Fitting a nanobody to an inhibitor I9 domain

How does a binder cover a surface where greasy side chains sit among charged ones? Burying a phenylalanine or leucine is usually favorable, but stripping water from a nearby glutamate or backbone group costs energy unless a new partner is supplied. This mixture lined the strands and loops of our target, an inhibitor I9 domain-containing protein from Saccharomycetales. Every structure and binding outcome here was computed, not measured.

The target sequence: MSFKDYIITLKEQASEADVASVKSKVSELGGTIKNEFSLIKGFTASLPVIHFDSIKKHEHVFNVEEDQEVKTQ

The starting nanobody: QVQLQESGGGLVQPGGSLRLSCAASGFTVSNSVMSWVRQAPGEGREWVSTIFRDGDTVYYADSVEGRFTIARDNVKNTLYLLMDSLKSDDTAVYYCARPTSGSRSRESEYWGQGTQVTVSS

This is the structural model for those sequences.
Amino acid sequence: MSFKDYIITLKEQASEADVASVKSKVSELGGTIKNEFSLIKGFTASLPVIHFDSIKKHEHVFNVEEDQEVKTQ
Amino acid sequence: QVQLQESGGGLVQPGGSLRLSCAASGFTVSNSVMSWVRQAPGEGREWVSTIFRDGDTVYYADSVEGRFTIARDNVKNTLYLLMDSLKSDDTAVYYCARPTSGSRSRESEYWGQGTQVTVSS
Repeated sequence: MSFKDYIITLKEQASEADVASVKSKVSELGGTIKNEFSLIKGFTASLPVIHFDSIKKHEHVFNVEEDQEVKTQ
Repeated sequence: QVQLQESGGGLVQPGGSLRLSCAASGFTVSNSVMSWVRQAPGEGREWVSTIFRDGDTVYYADSVEGRFTIARDNVKNTLYLLMDSLKSDDTAVYYCARPTSGSRSRESEYWGQGTQVTVSS
């Protein structure tokens, strides 16, 4: 089972309960929540690669993309 | 140090246009999710737009969709907000922001000092 880190961003209209629902779905699929954003609705998570599409298609999810370390200069 | 510096704000009449710039240093904008947020006097922060790492996926608040365009120039390491059809409700201080530095990061979100946009007749 291959895991990757993802940036998961929710739609503007998502409620706090909707965000919690997406986080619960990630955990149900064997993932782990890492970092939650304060400026936009979203979080980072580790998730099995095979479940990427399931999360991306979630009704409250706007986008899922692979997370990468941000370089400091 | 991560730094974000907004510019390009000003006074404009309703229906006018502005281009805001956000010069970034200390990180590469194309490796980050980047956002614009705004704050009107006496109000909380309002999310405006986000551009994702791929540079092609963009998202706008309903209040600005169709009027604003988020973009970036990876060579200049600069984020832009092109604002058209401006309304008095768009009056605010505009900030560019990096929501997080990575999946394991404990770093705070970063944002600049802001640039004032004033739309008045």

Numbering runs sequentially along each chain, with no antibody scheme. Every swap was made in the binder, and each round was compared with the working design, the best one so far.

At the start, the binder's second recognition loop, CDR2, placed F52, T57 and Y59 around target F62, with R53 beside target E65. Its third loop, CDR3, brought P99, T100 and E109 to the target stretch from F37 to I40.

Round 1 swapped G to K at position 26 and Y to F at position 59, which was predicted to weaken binding. G26, in CDR1, had only grazed the target. Y59 had rested against target K11 and F62 and hydrogen bonded to the backbone of target E12. Phenylalanine lacks the hydroxyl for that bond, a plausible cost, though the variant could not be placed reliably.

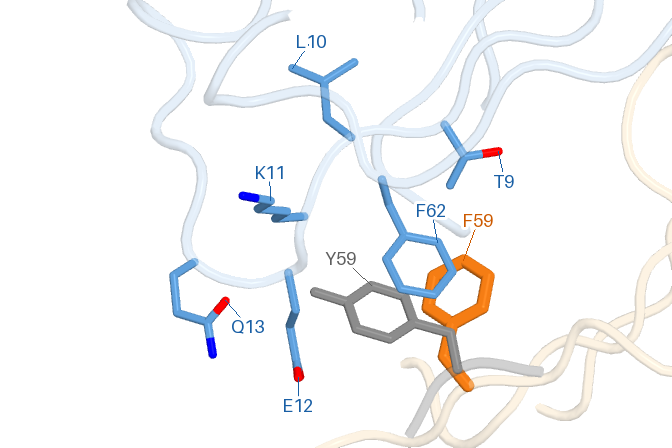
Y to F at position 59 near target K11, E12 and F62, with the old side chain gray, the new one orange and target residues blue. Each close-up shows one of several predicted models, with close polar atoms joined by dashes; the text follows the consensus of the predictions, so the two can differ.

In round 2, the variant with F to Y at position 52 and Y to F at position 59 probably bound worse, by prediction. F52 had nestled among target T9, F62, N63 and E65. An added hydroxyl may have suited that spot poorly, but the pose was uncertain and position 59 had again lost its own.

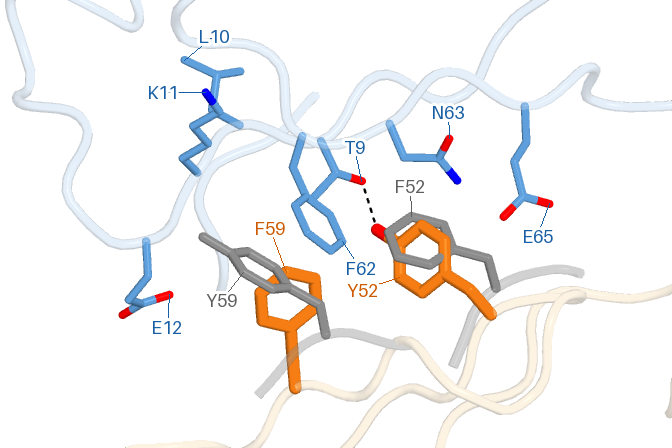
F to Y at position 52 and Y to F at position 59, with target T9, E12, F62 and E65.

With F to Y at position 52 and S to H at position 103, the round 3 binder was expected to underperform the working design. S103 had merely brushed target N35, so suspicion fell on the more engaged position 52, although no dependable structure emerged to check this.

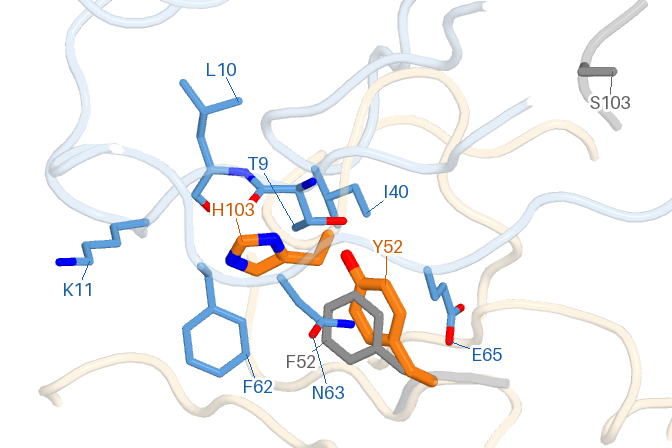
The variant with F to Y at position 52 and S to H at position 103, overlaid on the earlier pose by target T9, F62 and E65.

Round 4 swapped T to V at position 57 and E to G at position 107; predicted binding was greatly enhanced. T57 had leaned on target F62, whereas valine only skimmed F62 and N63. Neither residue at 107 held a steady contact. Elsewhere, binder D54 no longer sat close to the like charge of target E65. Less repulsion from an acidic surface may have helped, but the contacts did not single out either swap. Both were carried forward.

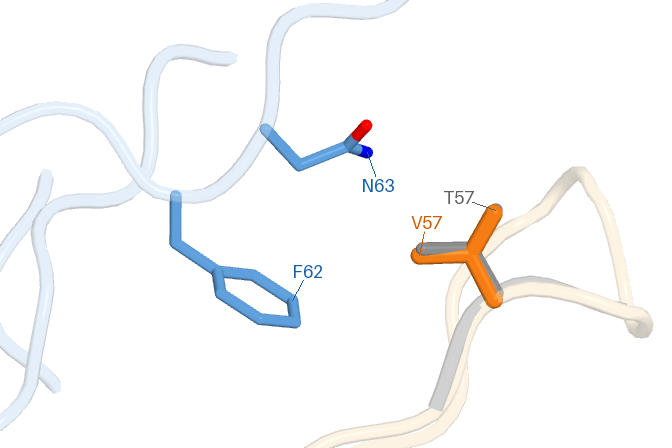
T to V at position 57, beside target F62 and N63.

In round 5, Y to M at position 59 with A to G at position 97 was expected to weaken binding. Methionine reached target T9 and F62 but gave up K11 and the E12 backbone bond, suggesting that greasy bulk could not replace tyrosine. Glycine also lost a faint contact with target L39, and binder E109 lost its bond to the target S38 backbone.

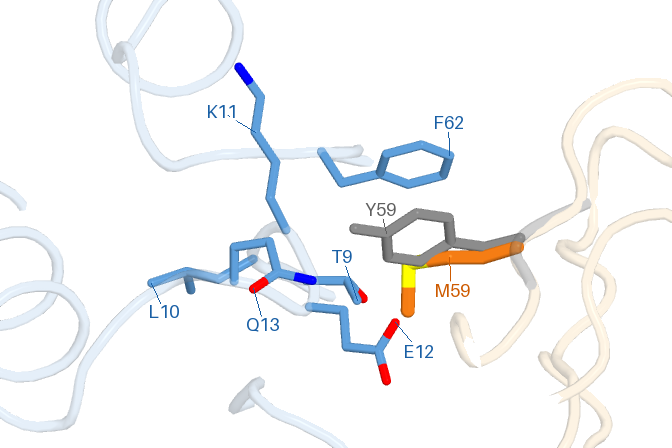
Y to M at position 59, among target T9, K11, E12 and F62.

The round 6 variant, D to N at position 54 and Y to L at position 59, probably bound far worse, as modelled. D54 had made a backbone hydrogen bond with target E65, which asparagine could in principle retain. Leucine has neither tyrosine's ring nor its hydroxyl and seemed the likelier cause, but the pose was unresolved.

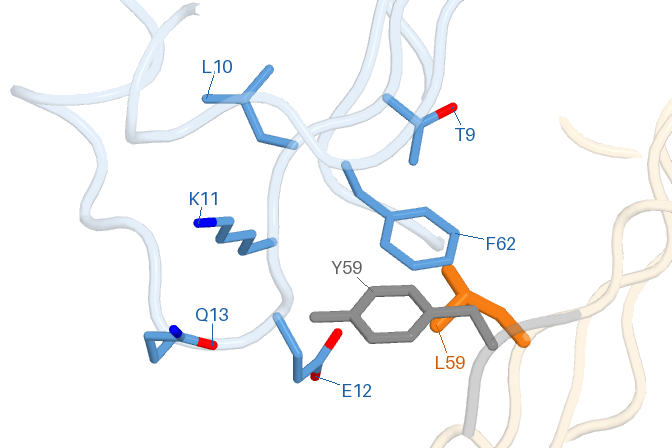
Y to L at position 59, with target T9, K11, E12 and F62.

Carrying Y to L at position 59 and S to F at position 103, the round 7 binder was predicted to fall far behind the working design. No trustworthy pose was found. S103 had only flanked target E69, so the missing tyrosine was again suspect, though the bulky new ring may have contributed.

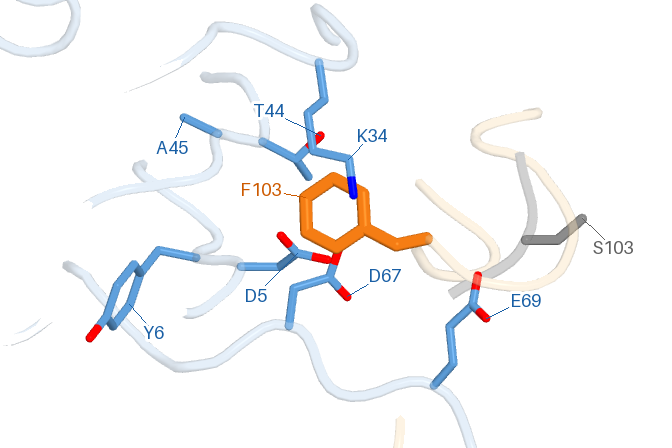
S to F at position 103, overlaid on the earlier pose near target D5, D67 and E69.

Round 8 swapped F to Q at position 52 and V to L at position 58; computed binding was sharply diminished. V58 had lain at the edge of target F62. The new contacts were uncertain, but a flexible polar amide would plausibly cover target T9 and F62 less well than a flat ring.

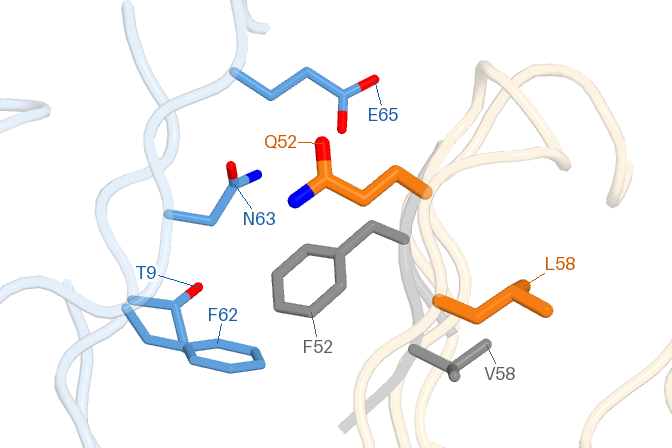
F to Q at position 52 and V to L at position 58, by target T9, F62, N63 and E65.

In round 9, V to L at position 57 with Y to V at position 59 was expected to weaken binding greatly. V57 had touched the target only lightly. A short valine at 59 presumably could not span target K11, E12 and F62 as tyrosine had, though the model settled on no clear arrangement.

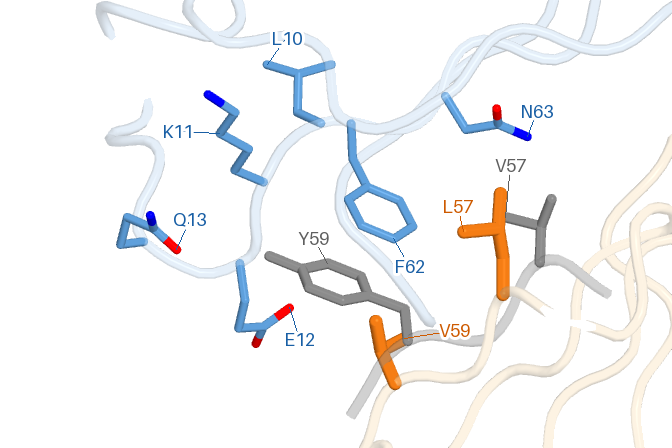
Y to V at position 59 and V to L at position 57, near target K11, E12, F62 and N63.

The round 10 variant, D to R at position 54 and V to T at position 57, probably bound worse, by prediction. Threonine regained its hold on target F62, but arginine found no stable partner and position 54 lost its backbone bond with target E65. Putting a positive charge near a glutamate did not guarantee a salt bridge.

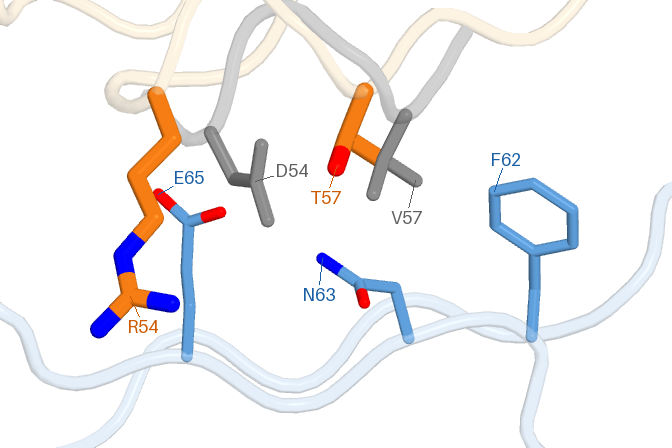
V to T at position 57 and D to R at position 54, with target F62, N63 and E65.

With F to K at position 52 and E to F at position 109, the round 11 binder was predicted to trail the working design badly. One swap put a charge where a ring had met target F62, and the other removed a carboxylate that had hydrogen bonded to target S38. Either could explain the loss, and the complex could not be modelled with confidence.

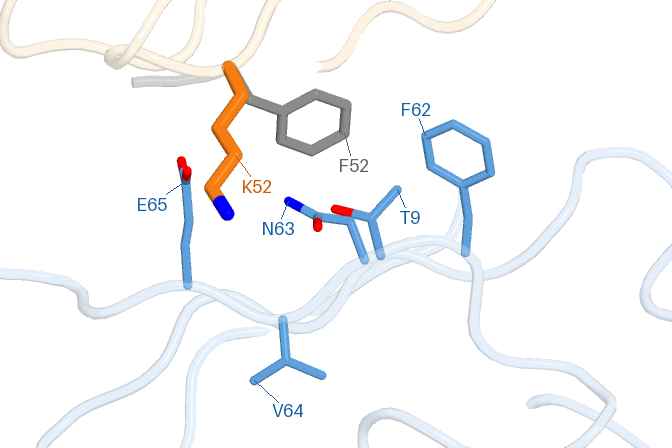
F to K at position 52, overlaid on the earlier pose by target T9, F62 and E65.

Round 12 swapped S to K at position 35 and G to R at position 102; predicted binding was greatly diminished. The small originals had just reached the target, S35 at I40 and G102 at D67 and E69. Long charged replacements may have been hard to accommodate, especially beside isoleucine, but no reliable pose showed why.

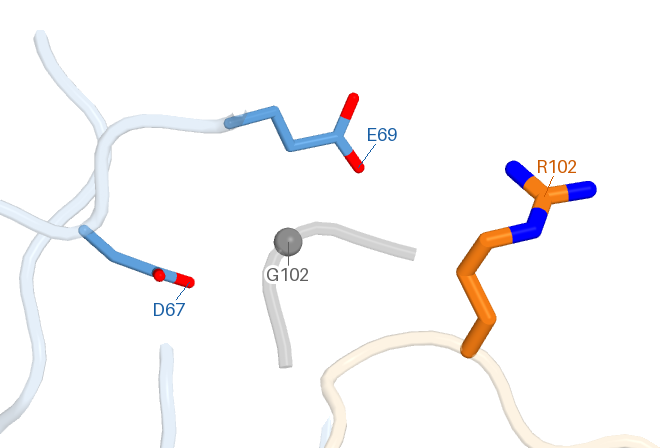
G to R at position 102, overlaid on the earlier pose near target D67 and E69.

In round 13, A to G at position 97 with E to Q at position 109 was expected to weaken binding. Glutamine kept none of glutamate's hydrogen bonding to target S38, and glycine lost alanine's slight touch on target L39. The carboxylate may have been the better acceptor, or glycine may have loosened the base of CDR3.

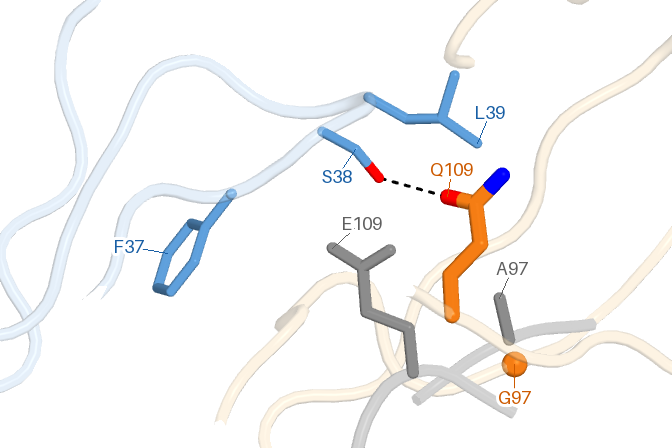
E to Q at position 109 and A to G at position 97, beside target F37, S38 and L39.

The round 14 variant, S to Y at position 35 and G to A at position 102, probably bound worse, as computed. Tyrosine pressed against target L39 and I40, where serine had hardly reached, and binder V37 also met L39. Position 102 shifted its light contacts from target D67 and E69 to K34 and N35. The added packing did not explain the loss; a displaced CDR3 might.

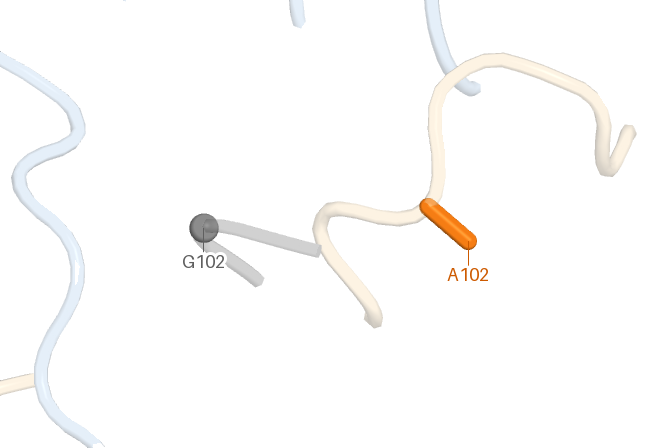
G to A at position 102, with the old binder overlaid on the new pose and no target residue near enough to draw.

Given Y to L at position 59 and G to Y at position 102, the round 15 binder was expected to fall far short of the working design. Its placement was uncertain. Leucine again could not supply the hydroxyl for target E12, while replacing glycine may have restricted the loop near target D67 and E69.

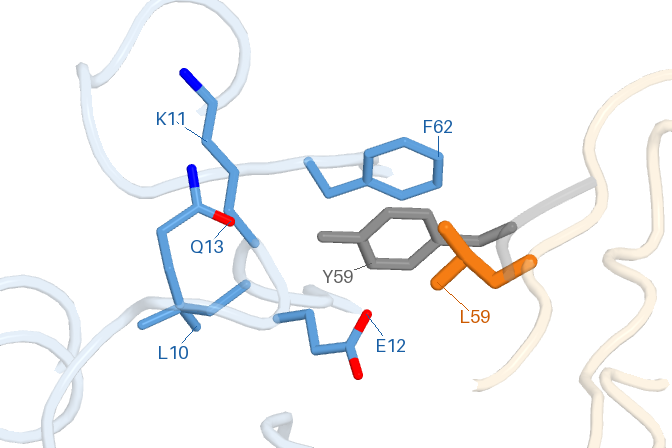
Y to L at position 59, near target K11, E12 and F62.

Round 16 swapped V to T at position 57 and V to F at position 58; predicted binding was roughly preserved, and neither swap was kept. Both positions stayed on the fringe of target F62. Binder D54 again approached target E65, while binder F27 and R98 gained contact with target V70. Unless these changes offset one another, valine at 57 mattered little, hinting that G107 had contributed in round 4.

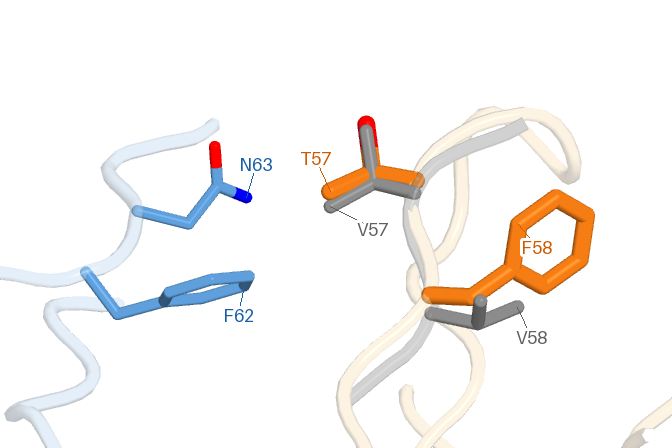
V to T at position 57 and V to F at position 58, beside target F62 and N63.

In round 17, F to R at position 52 with R to H at position 53 was predicted to weaken binding severely. R53 had lain along target E65 and Q68, with backbone hydrogen bonds involving E65 and E66. Disturbing it along with the F52 ring probably undermined CDR2's grip, though no credible pose was available.

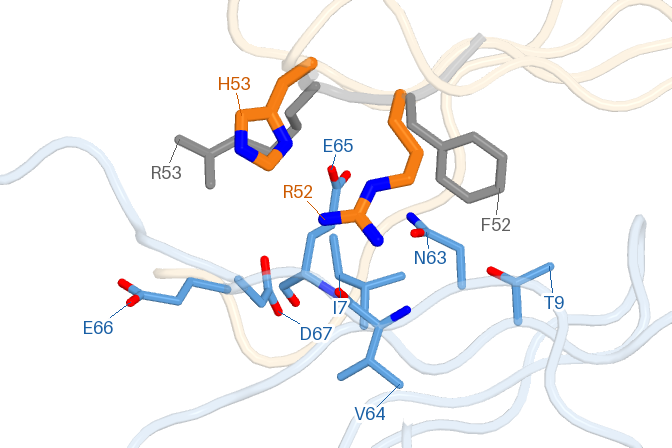
F to R at position 52 and R to H at position 53, overlaid on the earlier pose by target T9, E65 and E66.

The round 18 variant, N to H at position 31 and P to L at position 99, probably bound about equally, as modelled, and was set aside. Position 31 made no lasting contact either way. Leucine settled onto target F37 and I40, which proline had only grazed in the working design, and binder S101 hydrogen bonded to target D67. Why these gains brought no benefit was unclear.

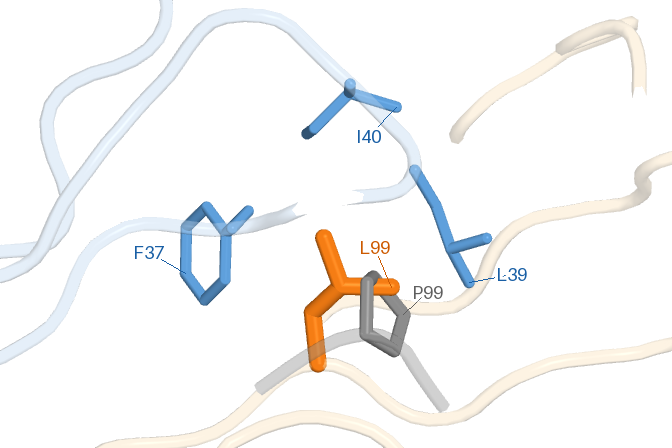
P to L at position 99, facing target F37, L39 and I40.

With V to T at position 58 and P to I at position 99, the round 19 binder was expected to outbind the working design, and both swaps were kept. Position 58 still only brushed target F62, but isoleucine covered target L39 as well as F37 and I40. Binder N31, T100 and E109 gained contacts with target V70, I7 and F37, respectively. Isoleucine branches nearer the backbone than leucine and may have fitted this greasy patch better, though it was not tested alone.

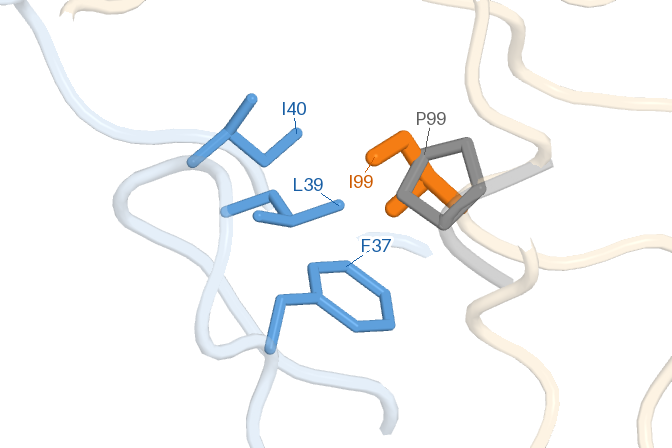
P to I at position 99, facing target F37, L39 and I40.

That design, carrying V57, T58, I99 and G107, was the best overall. It was predicted to bind far better than the start, with moderate confidence in its interface.

Its sequence: QVQLQESGGGLVQPGGSLRLSCAASGFTVSNSVMSWVRQAPGEGREWVSTIFRDGDVTYYADSVEGRFTIARDNVKNTLYLLMDSLKSDDTAVYYCARITSGSRSRGSEYWGQGTQVTVSS

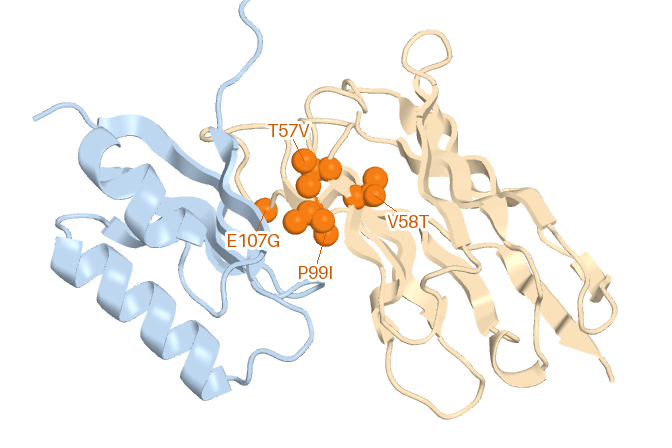
The final complex, with the target pale blue, the binder pale orange and side chains that differ from the start as orange spheres.

The predictions favored a binder that gripped two neighboring patches. Around target F62, they favored phenylalanine at 52 and tyrosine at 59, whose hydroxyl could reach the target E12 backbone, with binder R53 and D54 hydrogen bonding along the stretch at target E65. At target F37 to I40, they favored a branched hydrophobe, isoleucine, at 99 and glutamate at 109 to pair with target S38. Binder V33, W47 and T100 added packing but were never varied. Positions 57 and 58 appeared more tolerant, and glycine in place of glutamate at 107 accompanied the large gain.

Variants that replaced either aromatic, removed the carboxylate at 109, put glycine at 97, enlarged 35 and 102 or introduced lysine or arginine were all disfavored. Because swaps always came in pairs, each preference remained an inference, but together they pointed to close-fitting nonpolar side chains bordered by well-placed hydrogen bonds.